Q: The target is a dehydrogenase, or possibly one domain of it: MHSPHAKRPGSKPPSPRGIRRACSKELYRTTKRLKLYLPPETLKQGEELYYRKVIGNLIWIHENYSNKKLLCDWWEKDVCSELAELWQVPERQLASAFRDAFGG

The starting minibinder is: SSERLKRLIGIVAERIMRLEAELDRLKERRERGEASEELEEMIRMIESILDALDEIFIALVRALKAAKAAEEAAGAGGHSQ

The two are predicted to dock like this:
């Protein structure tokens, strides 16, 4: 039977490399909004932290990825404080920058 | 169990990240002119391992989706156990 609704059940999950690239792009856009200058190693540590958070919540994120407000709420709740501490950035400014960058 | 699958996915993802970092370092050496047959063989080996781990990752995520669906259906069915 052909897919009558053009929607494939069990669509291919994102690759680990694709996930890593998305995390890096998202944090790059966020740091640009803050005009934040980080040593390359510090920036990479933040990307790895974020990647681990995404992997730990992968199914939920992919089920909700089109809901930008909900994703930004999750990011602010579950990512922001650890990343802000690592990068020595005020938590509120970091959360706001991420939300502004992604429209949530 | 879905919790064990989540743990395995995290382990595989971490290993992929570490190998990608190592591959990047090897490719930087090649760009600096340290090309050798040994270096190229190491790069090919790591790329092969990454291909296998990508397949394992995808299989694990599909298994997790299936496990969550089965758990949801079992709870929704009103069964005795």
């Amino acid at each position: 039977m052909h897919s009558p609704h053009a929607k494939r059940p069990g669509s291919k999950p994102p690759s680990p490399r694709g996930i890593r690239r998305a995390c890096s792009k998202e944090l790059y856009r966020t740091t640009k909004r803050l005009k934040l200058y980080l040593p390359p190693e510090t920036l990479k540590q933040g990307e790895e932290l974020y990647y681990r958070k995404v992997i730990g919540n992968l199914i939920w994120i992919h089920e909700n990825y089109s809901n930008k407000k909900l994703l930004c709420d999750w990011w602010e709740k579950d990512v922001c404080s650890e990343l802000a501490e690592l990068w020595q950035v005020p938590e509120r400014q970091l959360a706001s920058a991420f939300r502004d960058a992604f429209g949530g | 169990s879905s919790e064990r699958l989540k743990r395995l996915i995290g382990i595989v993802a971490e290993r992929i990240m570490r190998l990608e970092a190592e591959l990047d370092r090897l490719k930087e050496r090649r760009e600096r002119g340290e090309a050798s047959e040994e270096l190229e063989e190491m790069i090919r080996m790591i790329e092969s391992i990454l291909d296998a781990l990508d397949e394992i990752f995808i299989a694990l995520v599909r298994a997790l989706k299936a496990a969550k669906a089965a758990e949801e259906a079992a709870g929704a069915g009103g069964h005795s156990q």

A: All structures and binding changes discussed here are computational predictions, not observations.

Q: Should I expect the binder edits p.Glu14Asp and p.Glu20Leu to boost binding?

A: No, expect a decline. Both sit in the binder's first helix. The shorter Asp14 loses the salt bridge to target Arg52, while Leu20 lets go of target Arg17 and only rests against Arg20, whose charge it cannot pair. Binder Asp24 takes over that pairing, apparently without making up the loss. The starting design remains the template, the best so far.

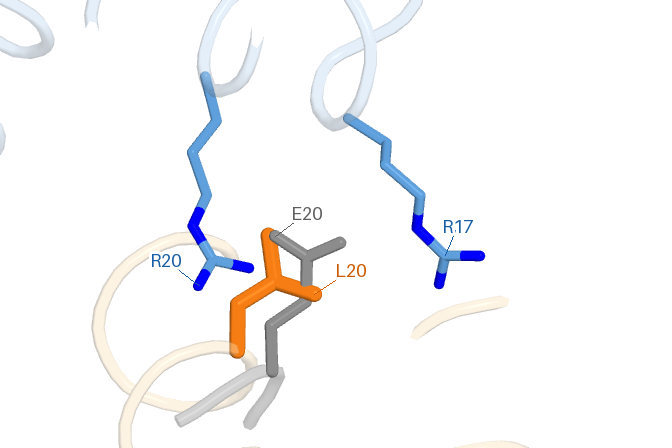
The p.Glu20Leu site, with the old side chain gray, the new one orange, and target Arg17 and Arg20 blue. Only one of the repeated predictions is pictured each time, with dashes for its possible hydrogen bonds; the discussion ignores those that don't recur across predictions.

Q: What impact does p.His79Ala have on binding strength?

A: Predicted strength is essentially unaffected. Neither side chain makes lasting contact with the target from this binder loop, and the template keeps His79.

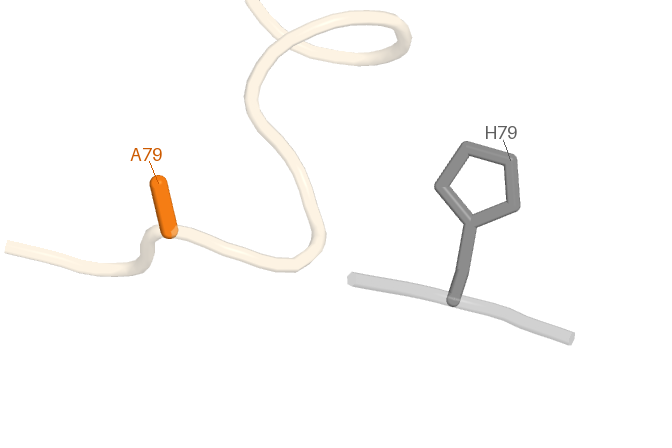
The p.His79Ala site, with the old binder overlaid on the new pose and no target residue nearby.

Q: What is the expected outcome of p.Ala13Tyr relative to the template?

A: Likely much impaired, so it is dropped. Binder Ala13, in the first helix, nestles against target Tyr51 and Ile55, probably leaving no room for a ring. The mutant has no reliable bound structure to confirm that.

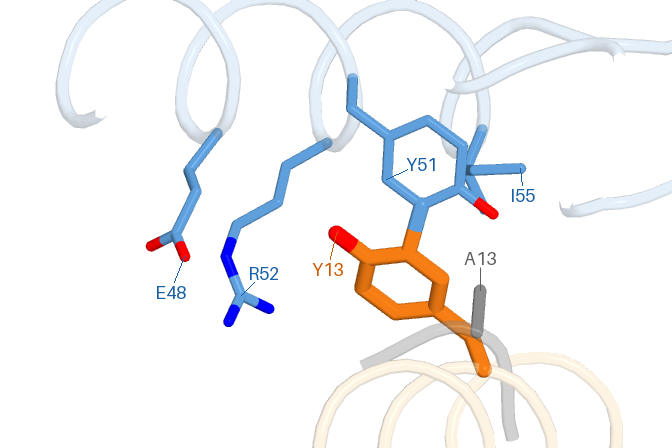
The p.Ala13Tyr site with target Glu48, Tyr51, Arg52 and Ile55.

Q: How would you characterise p.Gly10Trp with p.Ala21Asn?

A: Very favourable: predicted binding improves greatly, and this mutant becomes the template. In the first helix, Gly10 only grazes target Ile55, whereas Trp10 lies against target Arg52. Asn21 hydrogen-bonds to target Arg20 and Glu48, where alanine has no stable partner. Binder Asp51 also gains a salt bridge to target Arg17, though binder Arg18 loses its bridge to Glu48. Either edit, or both, could be responsible.

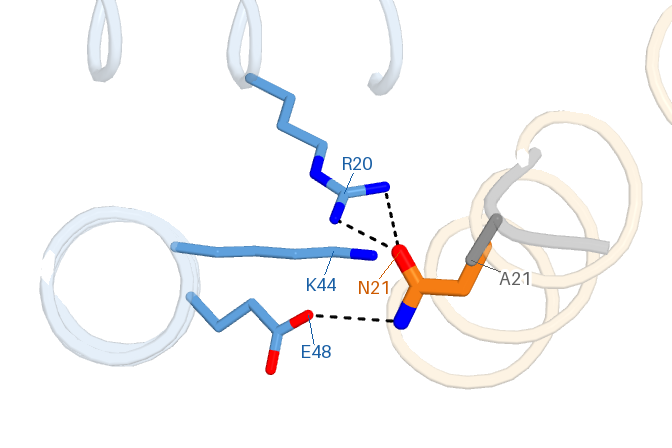
The p.Ala21Asn site with target Arg20, Lys44 and Glu48.

Q: Should I expect p.Glu20Met to strengthen binding?

A: No, expect a decline. Binder Glu20 forms salt bridges with target Arg20 and Arg21. Methionine touches target Arg17 and Arg20 but offers no charge, which may suit this basic patch less well, even with binder Asp24 stepping in. Glu20 stays.

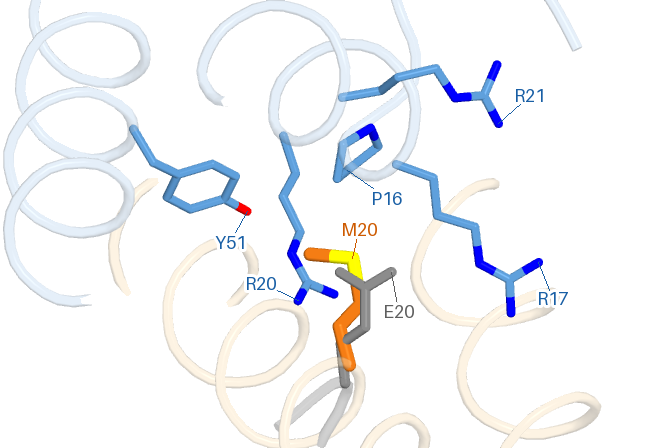
The p.Glu20Met site with target Arg17, Arg20 and Arg21.

Q: Identify the impact of p.Met17Asp with p.Leu50Gln.

A: Predicted binding strength decreases sharply, and neither is kept. Met17, in the binder's first helix, lies against target Glu48 and Tyr51, and Leu50, in the second, against target Arg17. The mutant cannot be placed with confidence, but losing hydrophobic surface and putting an acid beside Glu48 are plausible costs.

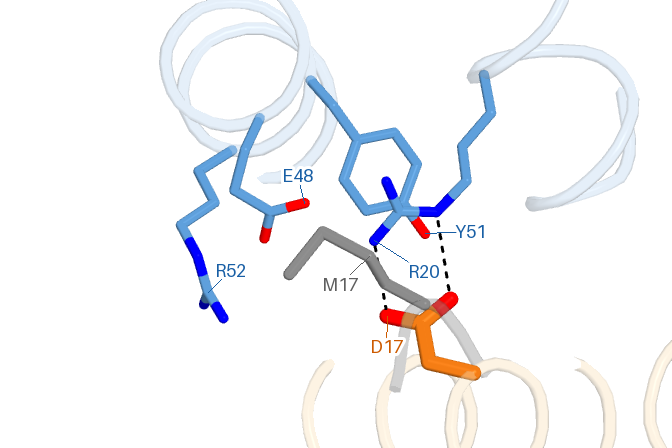
The p.Met17Asp site with target Arg20, Glu48, Tyr51 and Arg52.

Q: How should p.Phe57Tyr compare with the template?

A: Binding is likely improved, making this the new template. In the second helix, Phe57 contacts target Pro16, Ile19, Ile55 and Leu58, while Tyr57 retains only Pro16 and Ile55. Tyrosine preserves the ring and adds a hydroxyl, but the contacts don't explain the gain.

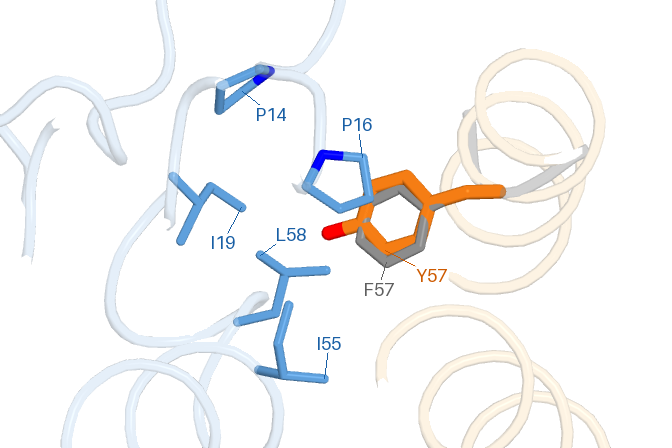
The p.Phe57Tyr site with target Pro16, Ile19, Ile55 and Leu58.

Q: Characterise the effect of p.Met17Leu.

A: Neutral: modelled binding is about the same. Leucine still covers target Glu48 and Tyr51, and leans on target Arg20 in place of a backbone hydrogen bond. A similarly sized hydrophobic residue seems to serve, but the template keeps Met17.

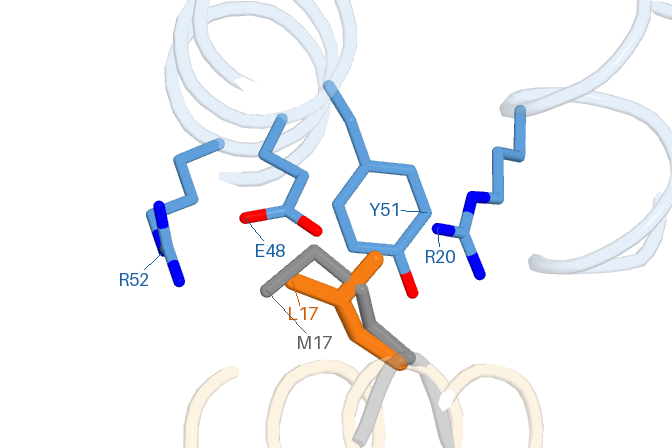
The p.Met17Leu site with target Arg20, Glu48 and Tyr51.

Q: Should I expect a boost from combining p.Met17Leu and p.Glu20Met?

A: No, expect no real change. Binder Leu17 holds on to target Glu48 and Tyr51. Met20 gives up the salt bridge but spreads across target Pro16, Arg17, Arg20 and Tyr51, while binder Asp24 pairs with target Arg20 and Lys44. These additions may offset the missing charge. The template stands.

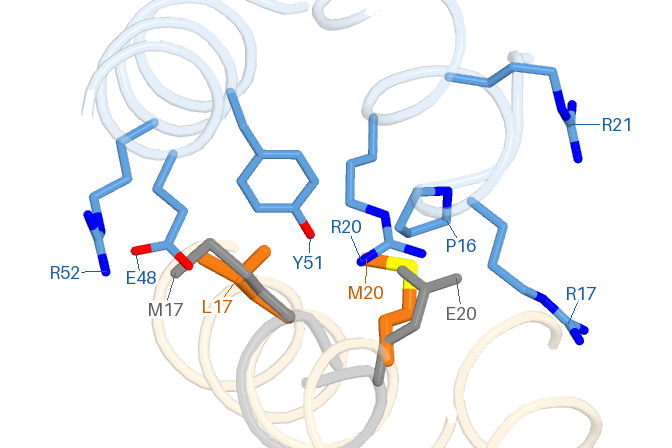
The p.Met17Leu and p.Glu20Met sites with target Pro16, Arg17, Arg20, Glu48 and Tyr51.

Q: What do p.Tyr57Trp and p.Arg62Tyr do to binding strength?

A: It is predicted to decrease, so both are set aside. The bulkier Trp57 keeps target Pro16 but trades Ile55 for Ile19 and Leu58. Further along the second helix, Tyr62 settles on target Pro13, which arginine only skims. Added contact need not mean a better fit, and the cause of the decline is unclear.

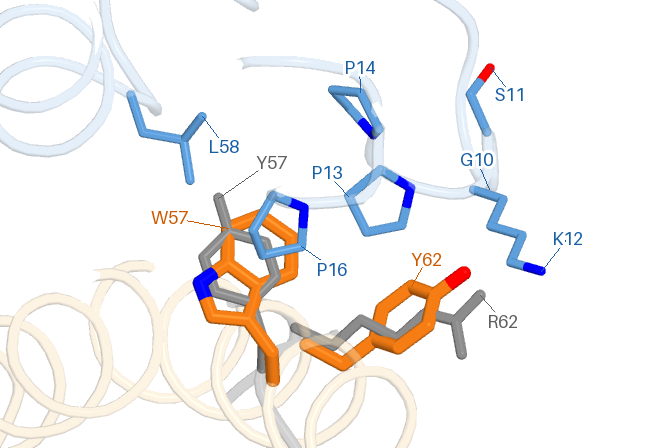
The p.Tyr57Trp and p.Arg62Tyr sites with target Lys12, Pro13, Pro16 and Leu58.

Q: Report the expected outcome of p.Glu14Ala, p.Asp51Glu and p.Lys65Val together.

A: Likely far weaker than the template, which stays. Ala14 forfeits the salt bridge to target Arg52. Glu51 loses the one to target Arg17 despite keeping its charge, suggesting that length matters. In the second helix, the short Val65 scarcely reaches target Ile59, where lysine rests. Their separate costs are unknown.

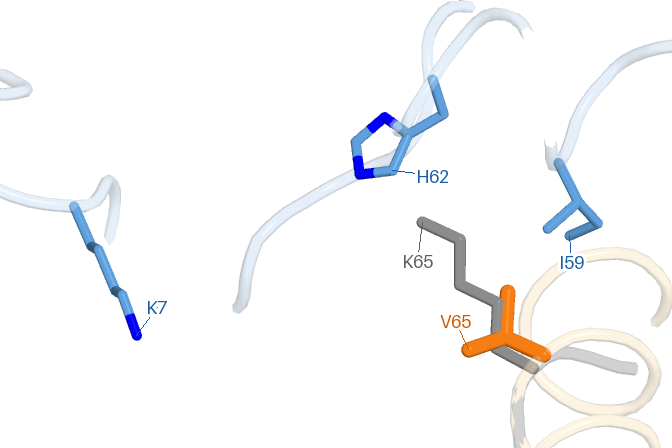
The p.Lys65Val site with target Lys7, Ile59 and His62.

Q: What is the effect of p.Tyr57Ile with p.Arg62Gln?

A: Very unfavourable: computed binding suffers badly, and the pair is dropped. Ile57 keeps target Pro16 but loses Ile55, perhaps because it lacks a ring's reach. Gln62 gives up arginine's faint contact with target Lys12 and Pro13, and binder Ile58 also comes off Pro13.

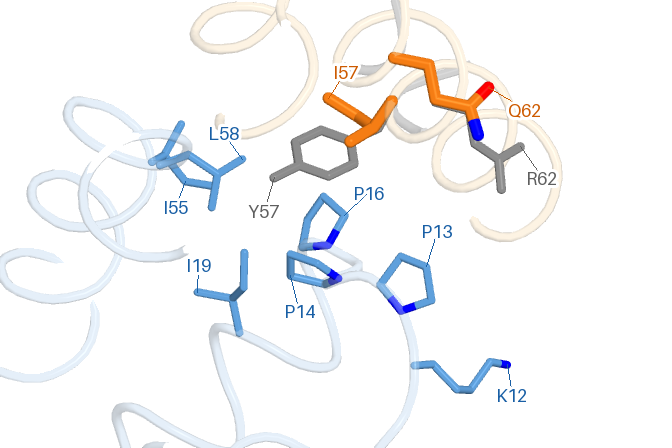
The p.Tyr57Ile and p.Arg62Gln sites with target Lys12, Pro13, Pro16 and Ile55.

Q: Should I expect p.Ala13Ser, p.Glu14Leu and p.Tyr57Phe to boost binding?

A: No, expect a steep decline. Ser13 still sits against target Tyr51 and Ile55 but lacks alanine's backbone hydrogen bond to Tyr51. Leu14 cannot pair with target Arg52. Phe57 regains target Ile19 and Leu58, yet undoes an earlier improvement. Each may contribute, and none is kept.

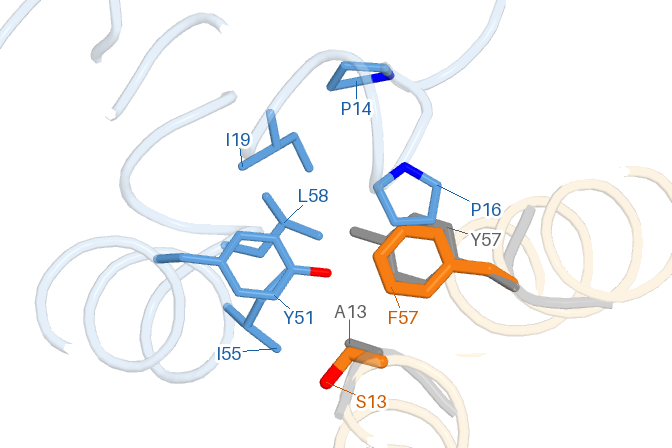
The p.Tyr57Phe and p.Ala13Ser sites with target Pro16, Ile19, Tyr51, Ile55 and Leu58.

Q: Identify the impact of p.Glu20Met alone, now that the template carries Tyr57.

A: Predicted binding strength again decreases, so Glu20 remains. Its salt bridge to target Arg20 goes, as does binder Met17's backbone hydrogen bond there. Met20 touches target Arg17 and Arg20 without the wider reach it has alongside Leu17, which may be why that combination fares better.

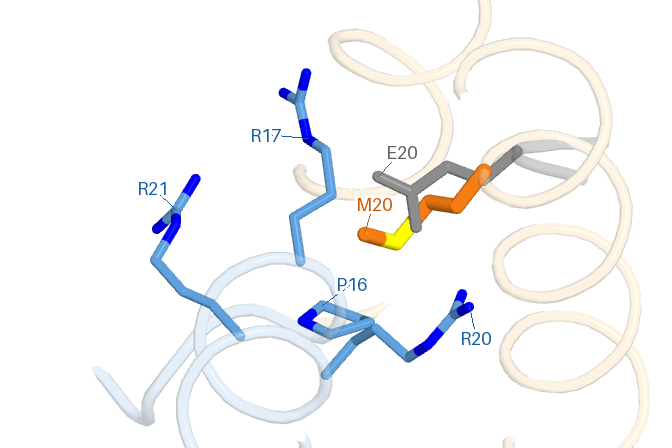
The p.Glu20Met site with target Pro16, Arg17, Arg20 and Arg21.

Q: How should a mutant with p.Leu50Lys, p.Asp51Glu and p.Leu64His compare with the template?

A: Likely severely impaired, and it is not carried forward. In the template's second helix, Leu50 brushes target Arg17, Asp51 pairs with it, and Leu64 lies on target Ile59. No trustworthy pose emerges for the mutant, so repulsion between Lys50 and Arg17, or a disrupted salt bridge, is conjecture.

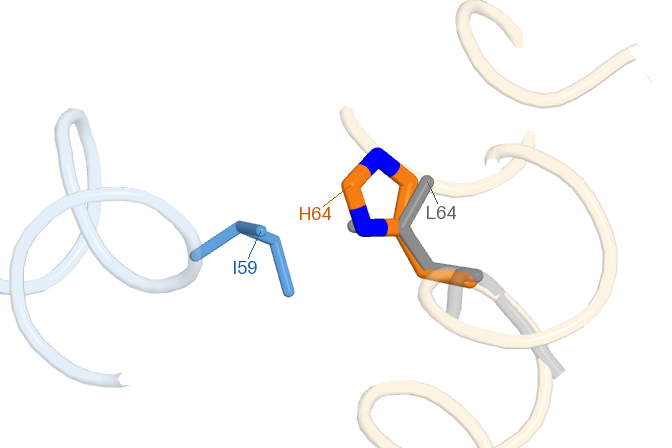
The p.Leu64His site with target Ile59, the mutant overlaid on the earlier design's pose.

Q: Characterise the combination of p.Ile9Phe, p.Leu64Glu and p.Lys65Ile.

A: Strongly unfavourable: predicted binding suffers, leaving the template unchanged. In the first helix, Phe9 hardly meets target Ile55, just like isoleucine. Ile65 maintains contact with target Ile59 but Glu64 loses it, and binder Tyr57 shifts from target Ile55 to Leu58. A carboxylate may be unwelcome by this hydrophobic patch, though no mutant isolates it.

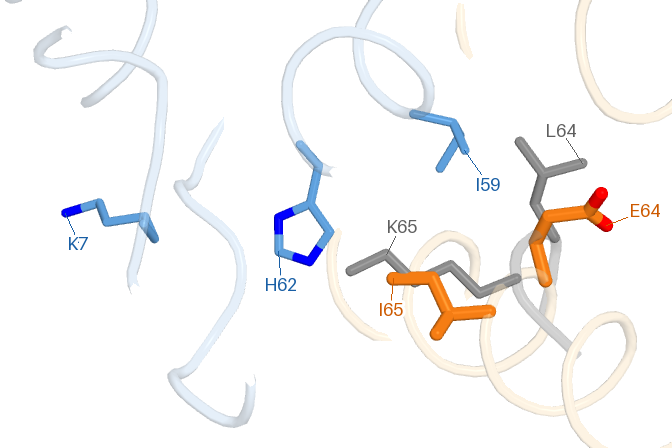
The p.Lys65Ile and p.Leu64Glu sites with target Lys7, Ile59 and His62.

Q: Should I expect p.Ile16Lys to improve binding?

A: No, expect a large decline, so it is discarded. Ile16, in the binder's first helix, sits against target Pro16. Lysine would probably bury a charge at that nonpolar ring, near target Arg17, although the mutant's placement is too uncertain to tell.

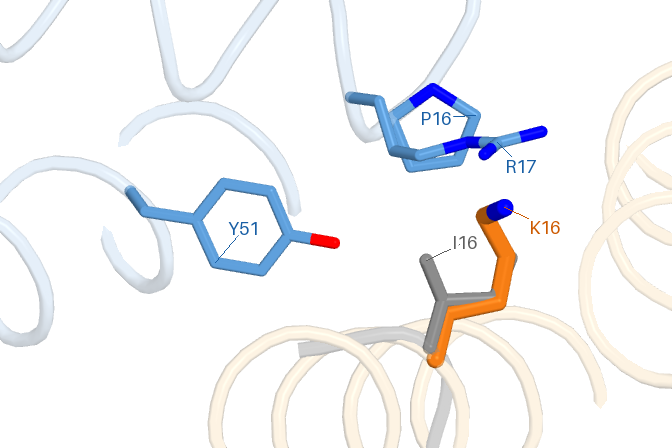
The p.Ile16Lys site with target Pro16, Arg17 and Tyr51, the mutant overlaid on the earlier design's pose.

Q: What impact do p.Ile16Val, p.Leu64Ala and p.Lys65Phe have?

A: Predicted binding strength increases, and this mutant becomes the template. Val16 preserves the nonpolar contact with target Pro16. Ala64 largely withdraws from target Ile59, but Phe65 covers it, as lysine does, and extends to target His62. Binder Lys6 also reaches Ile59, and Trp10 adds target Ile55 and Gly56. Broader packing along this target helix may explain the gain, which belongs to the edits jointly.

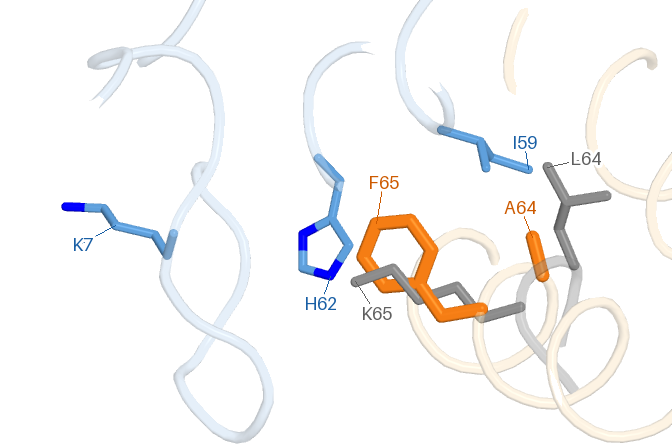
The p.Lys65Phe and p.Leu64Ala sites with target Lys7, Ile59 and His62.

Q: Which design is best overall?

A: This one, predicted to bind far better than the start, with a confidently modelled interface. It carries p.Gly10Trp, p.Ile16Val, p.Ala21Asn, p.Phe57Tyr, p.Leu64Ala and p.Lys65Phe: SSERLKRLIWIVAERVMRLENELDRLKERRERGEASEELEEMIRMIESILDALDEIYIALVRAAFAAKAAEEAAGAGGHSQ

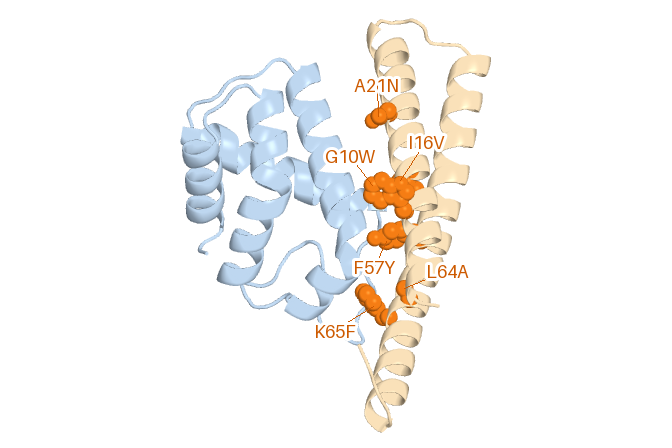
The final complex, with the target pale blue, the binder pale orange, and side chains that differ from the start as orange spheres.

Q: What does this target want from a binder?

A: The predictions favour a close-fitting, largely nonpolar centre. That means a small Ala13 against target Tyr51 and Ile55, valine or isoleucine at binder position 16 on target Pro16, and methionine or leucine at 17 by target Glu48 and Tyr51. At 57, tyrosine spanning target Pro16 and Ile55 does best. Aromatic Trp10 and Phe65 extend the packing along the target helix from Arg52 to His62, though each arrives with other edits.

Around that centre, they favour acids facing arginines: binder Glu14 with target Arg52, Glu20 with target Arg20 and Arg21, and Asp51 with target Arg17. Binder Asn21 adds hydrogen bonds to target Arg20, Lys44 and Glu48.

They disfavour a bulky ring at binder position 13, lysine at 16, and removing Glu20's charge without compensation. Combined edits also caution, less directly, against acids at 17 or 64, replacing Glu14 or Tyr57, and lengthening Asp51.